The target is a MarR family transcriptional regulator from Anaerostipes.

Target sequence: MNQEREIGTRFKHIHDKFTQHMNQKLRCLNVTYSQMELLLFLAEHQDRKITQKDIGEFMKVKHSTVIGILRRLEAKGFLYCVVDEENKRCRNVILTQKGLGLKCEMEAHRREEEQRIRRALSEEDSHKLYELLGKVLESLE

Starting minibinder: MTETQELLELLRKNMRDTDRELAALRAEYAATGDDETLSAIIFVQNERRADREILEDLAAKAKREEEAQ

This is the structural model for those sequences.
């Protein structure tokens, strides 16, 4: 099979380029792309408790890596962790006002990258691609 | 100490903590050969690289602020 035609290889290249570009755009906000994803996850779920375990499931990384990411964001003042009153084995992750204050700018950068993708495709092809990627994602879960 | 210098100091400490985290992961991988540990090493290395760029920008900003005073 010709490796140049493999869909998986293309996913890797797109992910690497997208991540590199996003990290560059986010430097002025003092966050990495992965950190932005976590902060936006928290901002989108302020209506409920989010634990460190929930973050591990969201990010698909081992627990020690979650602790490292959270430590880095806590030092930047974007969040803090507290022991759950009802389950002392769980730590809740709370977004600070400084962290919440980044939401609009982070969303703007994400929207700009989405627009860059959409300009490479017609609206019909963009919709089709989104649906096809959803099917592939479901098959891998 | 300025707000920029305070953040810069915290990020330098984070970089040292990240280096210790990587050392621990590398020792674990050497002992186990576990692919999940290798994936964690790669993830943390990439985060360290991106955070180093942020730290460098803050260091330059702190220097500009000092020279303007």
């Amino acid at each position: 099979m010709n490796q140049e035609r493999e869909i998986g290889t293309r996913f890797k290249h797109i992910h690497d380029k997208f991540t590199q570009h996003m990290n560059q755009k986010l430097r002025c906000l003092n966050v990495t792309y992965s950190q932005m994803e976590l902060l936006l996850f928290l901002a989108e779920h302020q209506d409920r408790k989010i634990t460190q375990k929930d973050i591990g499931e969201f990010m698909k990384v081992k627990h020690s890596t979650v602790i490292g990411i959270l430590r880095r964001l806590e030092a930047k003042g974007f969040l803090y962790c507290v022991v759950d009153e009802e389950n002392k084995r769980c730590r809740n992750v709370i977004l600070t006002q400084k962290g919440l204050g980044l939401k609009c700018e982070m969303e703007a950068h994400r929207r700009e990258e989405e627009q860059r993708i959409r300009r490479a495709l017609s609206e019909e092809d963009s919709h089709k691609l989104y649906e096809l990627l959803g099917k592939v994602l479901e098959s891998l879960e | 100490m300025t707000e920029t210098q305070e953040l810069l100091e915290l990020l330098r400490k984070n970089m040292r903590d990240t280096d210790r985290e990587l050392a621990a992961l590398r020792a674990e991988y050497a002992a186990t050969g576990d692919d999940e540990t290798l994936s964690a090493i790669i993830f943390v290395q990439n985060e360290r690289r991106a955070d180093r760029e942020i730290l460098e920008d803050l260091a330059a900003k702190a220097k500009r602020e000092e020279e303007a005073q």

Every structure here is a prediction, and every verdict on binding is computed from those structures rather than measured.

## Mutant 1: D57->E

For D57->E, the predicted effect on binding is strongly unfavorable. In the starting design, our incumbent, D57 on the binder's second helix forms a salt bridge with target R27. Glutamate keeps the charge and adds just one methylene, yet the mutant cannot be placed reliably on the target. Perhaps reach matters here as well as charge.

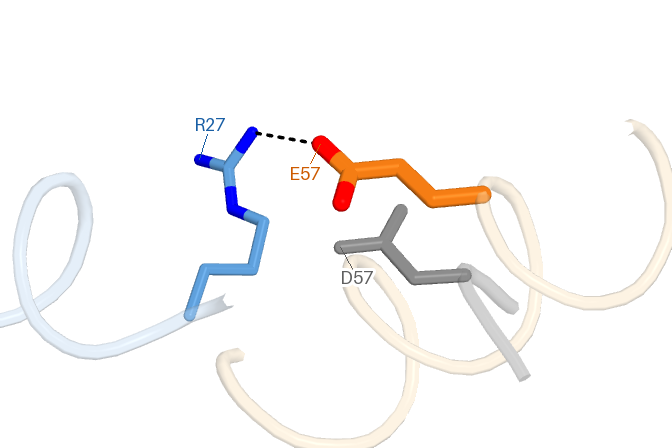
D57->E beside target R27, with the old side chain in gray, the new one in orange and target residues in blue. Each close-up shows one of several predicted models, with close polar atoms joined by dashes; only those that persist from model to model count as bonds in the text.

## Mutant 2: E21->Y

We flag E21->Y as probably far looser than the incumbent. E21, on the first helix, pairs with target R71 and R72. With tyrosine, the model finds no convincing complex, plausibly because a bulky neutral ring cannot balance those positive charges.

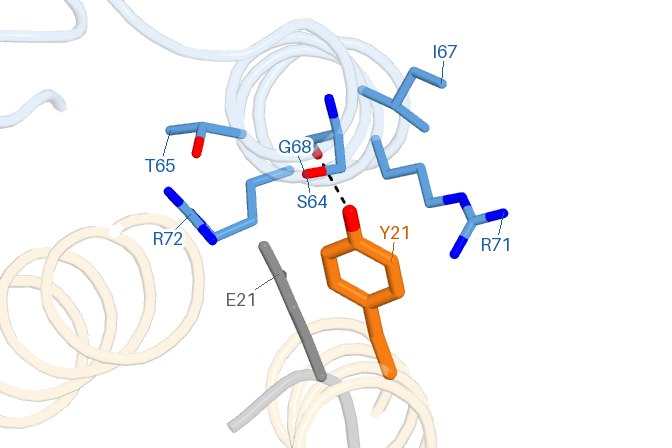
E21->Y with target S64, T65, G68, R71 and R72.

## Mutant 3: I54->Q

The I54->Q form of the binder is predicted to grip much less tightly. I54, on the second helix, rests against target R27, N30 and V31. Those residues offer nonpolar surface even where their tips are polar, and glutamine may cover it poorly. No dependable binding arrangement emerges, so we keep isoleucine.

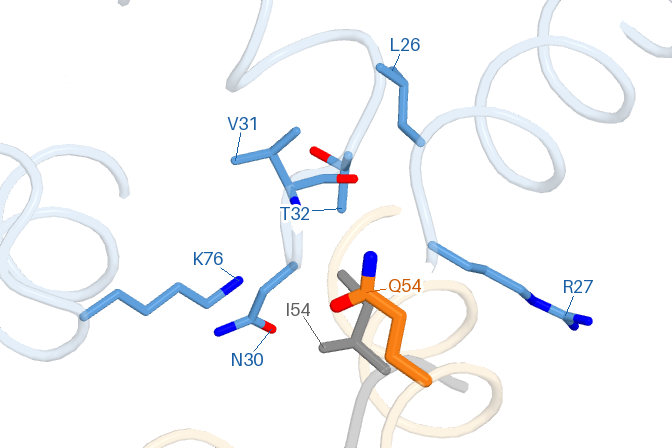
I54->Q among target R27, N30, V31 and T32.

## Mutant 4: T4->Y + N14->I + A27->R

With T4->Y + N14->I + A27->R, predicted binding goes up. All three lie on the first helix, where positions 4 and 27 make no lasting target contact before or after. N14 leans on target R72, while I14 also reaches A75 and K76, a patch whose methyl group and aliphatic stems should suit a hydrophobic residue.

The gain comes even though binder D17 and E21 lose their salt bridges to R71, and T18 its hydrogen bond to R72. I14 is a tempting explanation, but we cannot separate the mutations. All three carry forward into the new incumbent.

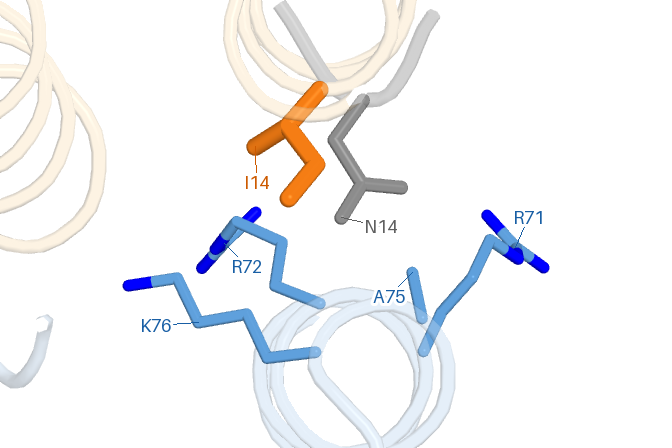
N14->I with target R71, R72, A75 and K76.

## Mutant 5: L55->Y

The computed effect of L55->Y on binding is unfavorable. Neither side chain at this second-helix position stays in touch with the target. Nearby, binder D51 loses its hydrogen bond to target Q35, so the ring may act indirectly, though the contacts do not show how. The incumbent stands.

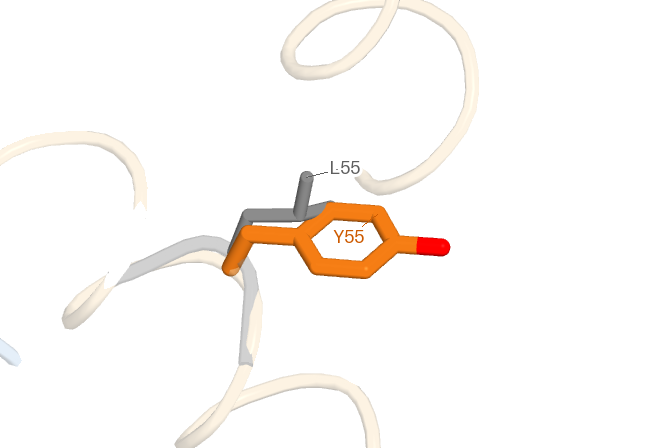
L55->Y, with no target residue close enough to draw.

## Mutant 6: I54->L

I54->L comes out as probably much looser than the incumbent. Leucine is as hydrophobic as isoleucine and merely branches one carbon farther out. Even so, the model can no longer settle on a complex. Since glutamine also fares badly, the surface at target R27, N30 and V31 seems to favor isoleucine's particular shape.

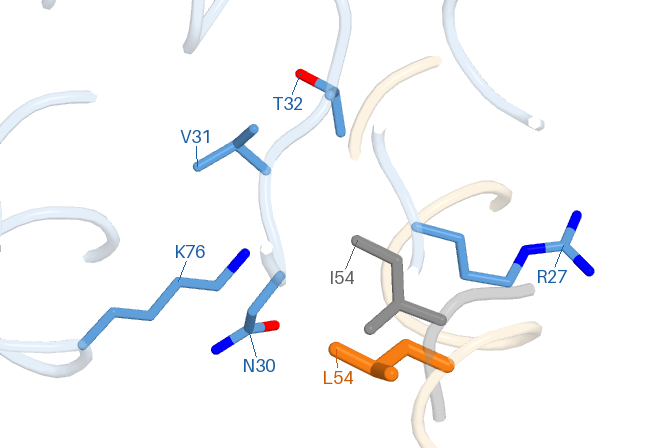
I54->L among target R27, N30, V31 and T32.

## Mutant 7: L10->Q + V44->Y + K61->R

The L10->Q + V44->Y + K61->R form is expected to hold the target far less tightly. On the first helix, L10 lies against target A75; Q10 adds a hydrogen bond to its backbone and touches K76. On the second, V44 only grazes target T65, whereas Y44 hydrogen-bonds to its backbone and presses against T65, G68 and R72. Binder position 61 stays peripheral, brushing target C28 and now R27.

Binder T18 regains its bond to R72, but E36 and A40 leave target K62, and D51 loses Q35. The new contacts may come at the expense of the overall fit, although no single mutation can be blamed.

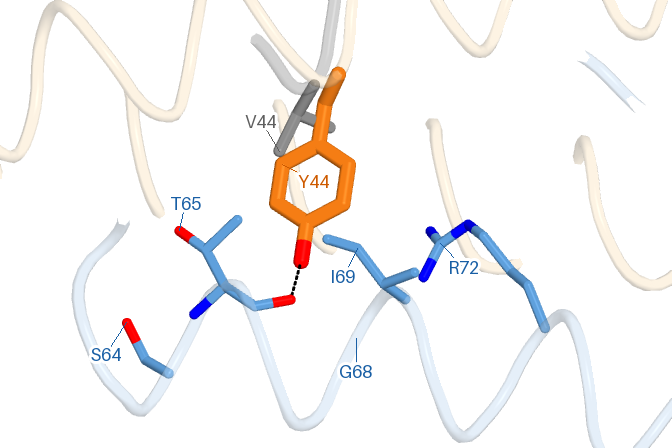
V44->Y with target T65, G68, I69 and R72.

## Mutant 8: L38->Y

With L38->Y, predicted binding stays about where it is. This second-helix position has no persistent target contact as leucine or tyrosine, which probably explains the indifference. The incumbent keeps leucine.

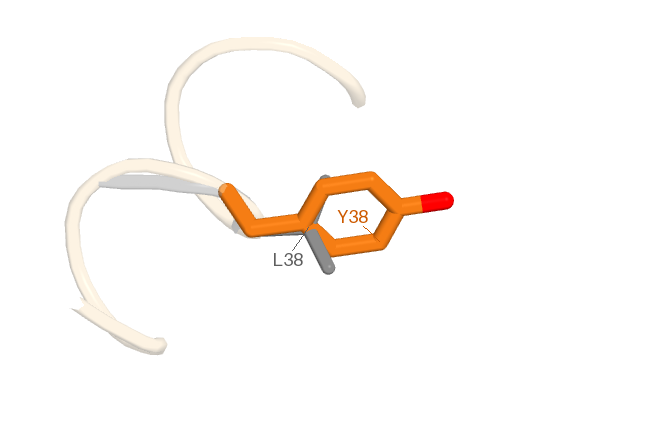
L38->Y, with no target residue near enough to appear.

## Mutant 9: F43->L

For F43->L, the modelled effect on binding is heavily unfavorable. From the second helix, F43 spreads across target S34, M59, V61, T65 and I69. Leucine retains only I69. Binder A40 also loses K62, E47 loses its close fit against T32, and D51 its bond to Q35. The broad ring appears to fill this largely hydrophobic patch and steady its neighbors.

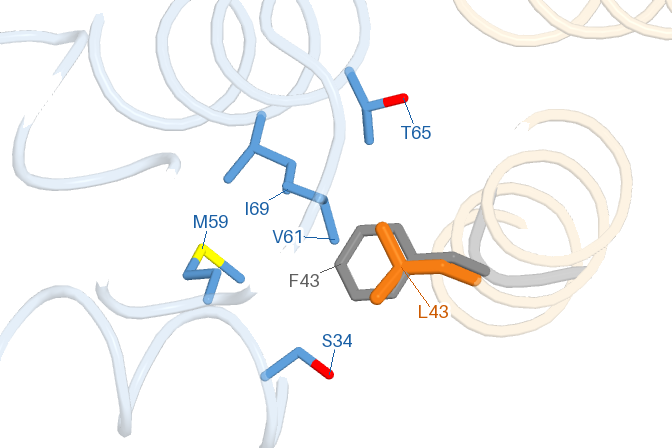
F43->L with target S34, M59, V61, T65 and I69.

## Mutant 10: V44->L

We mark V44->L as likely far looser than the incumbent. Leucine trades valine's glancing contact with target T65 for contact with R72, and binder T18 recovers its hydrogen bond there. However, binder T37 and A40 both let go of target K62. The mutant containing Y44 also loses contacts with K62, suggesting that extra bulk here nudges the helix out of place.

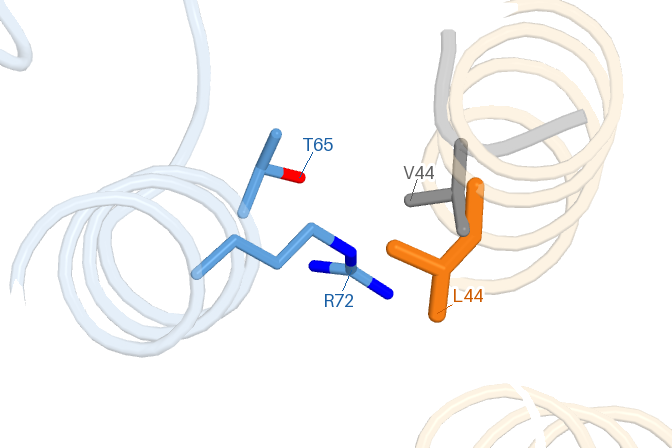
V44->L with target T65 and R72.

## Mutant 11: E36->R + E47->V + I54->L

The E36->R + E47->V + I54->L form has a much weaker predicted grip. In the incumbent's second helix, E36 lies against target K62, and E47 hydrogen-bonds to T32, S34 and Q35. Arginine brings like charge toward the lysine, valine cannot make those bonds, and the mutant has no trustworthy placement. But I54->L is already very damaging alone, so we learn little about the other two.

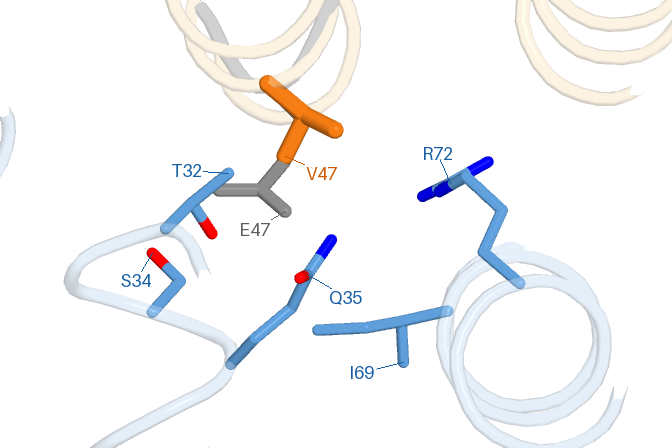
E47->V laid onto the earlier design's pose, with target T32, S34 and Q35.

## Mutant 12: E47->L

With E47->L, computed binding drops sharply, and the position of the binder becomes uncertain. This time position 47 changes alone. Glutamate's carboxylate can accept hydrogen bonds from target T32, S34 and Q35, whereas leucine offers those polar groups no partner. That network looks central to the interface.

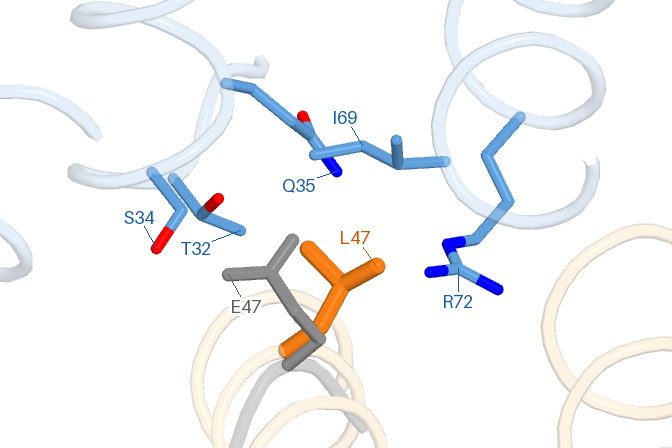
E47->L laid onto the earlier design's pose, near target T32, S34 and Q35.

## Mutant 13: F43->Y + E47->Q + D51->E

The predicted effect of F43->Y + E47->Q + D51->E is strongly unfavorable. Each mutation looks conservative. Tyrosine adds a hydroxyl at the hydrophobic patch, glutamine removes the charge facing target T32 and S34, and glutamate lengthens the acid that binds target Q35 and K76. Together they yield no credible complex, and this mutant alone cannot tell us which is responsible.

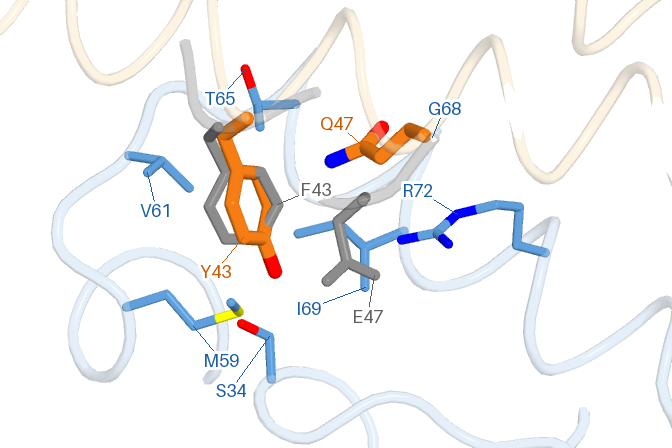
F43->Y + E47->Q with target S34, M59, V61, T65, I69 and R72.

## Mutant 14: D51->E

We flag D51->E as probably tighter than the incumbent. E51 keeps the hydrogen bond to target Q35 and the salt bridge to K76, and now also meets T32, while binder I14 slips off A75. The longer acid may reach its partners more comfortably.

This becomes the incumbent. It also suggests that the previous mutant's trouble lies with Y43, Q47 or the combination.

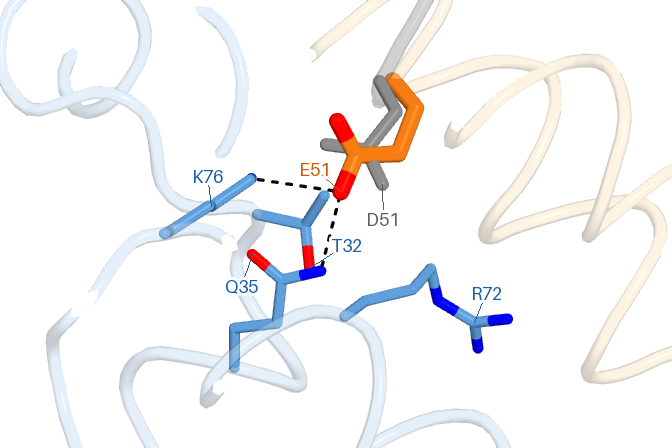
D51->E with target T32, Q35, R72 and K76.

## Mutant 15: L25->Y + E36->K + E47->H

The L25->Y + E36->K + E47->H form is modelled as gripping far less tightly, with no well-defined complex. L25, on the first helix, only skims target K62 and S64, and tyrosine adds bulk there. K36 puts a positive charge beside K62, and H47 replaces the carboxylate bonded to T32 and S34. Every mutant lacking E47 fares badly, making that change a suspect, though the others may contribute.

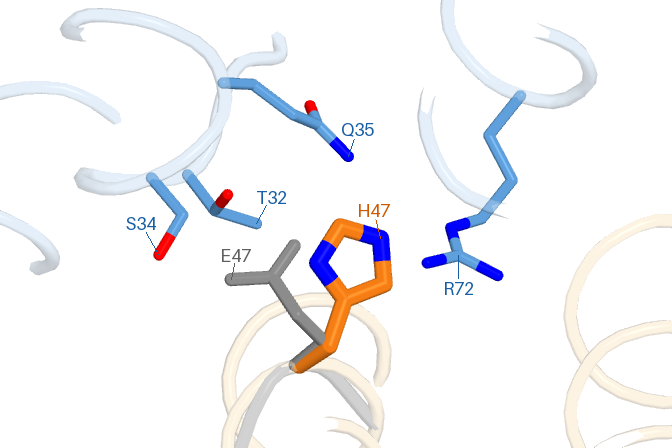
E47->H laid onto the earlier design's pose, with target T32, S34 and Q35.

## Mutant 16: T18->Y

With T18->Y, expected binding rises. In the current incumbent, T18 on the first helix hydrogen-bonds to target R72. Tyrosine does so too and also lies against the arginine, a natural partner for an aromatic ring. Binder D17 gains salt bridges to R71 and R72, and E21 regains R71.

Elsewhere, binder T37 loses its bond to K62, F43 loses V61, and A50 loses T32. Better engagement of the arginines apparently outweighs those losses, and Y18 carries forward.

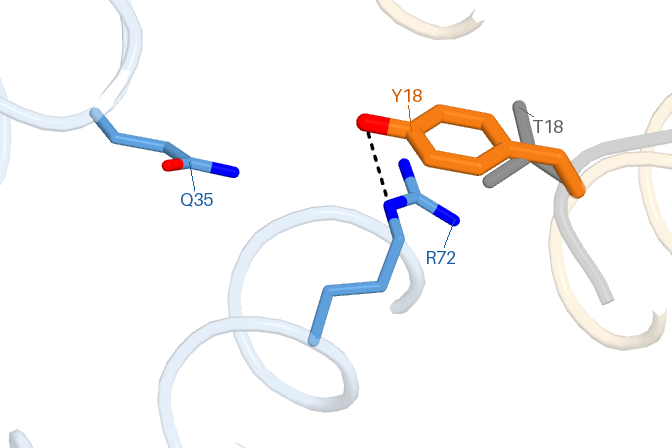
T18->Y with target Q35 and R72.

## What this target wants

The best design carries T4->Y + N14->I + T18->Y + A27->R + D51->E. Its modelled interface is confident, and it is predicted to bind far better than the start.

Final minibinder: MTEYQELLELLRKIMRDYDRELAALRREYAATGDDETLSAIIFVQNERRAEREILEDLAAKAKREEEAQ

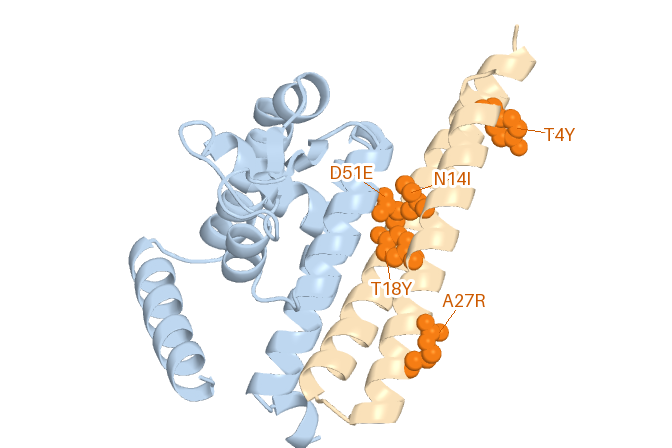
The final complex, with the target in pale blue, the binder in pale orange and side chains that differ from the start as orange spheres.

On the binder's first helix, the predictions favor surrounding target R71 and R72 with acids at 17 and 21 and a tyrosine at 18. L10 and I14 provide nonpolar cover for the neighboring stretch through A75 and K76, though neither is tested alone. L25 and E28, along with E36 on the second helix, meet target K62.

On the second helix, they favor phenylalanine at 43 against target T65 and I69, glutamate at 47 for T32 and S34, glutamate at 51 for Q35 and K76, and isoleucine at 54 against R27 and N30. E53 supplies the salt bridge to R27 in the final model. D57 no longer makes that bridge, but aspartate remains the safer choice there.

The predictions argue against removing the acids at 21 or 47, shrinking F43, enlarging V44, reshaping I54 or putting tyrosine at 55. Even one extra methylene needs judging in its place: it improves predicted binding at 51 and sharply reduces it at 57.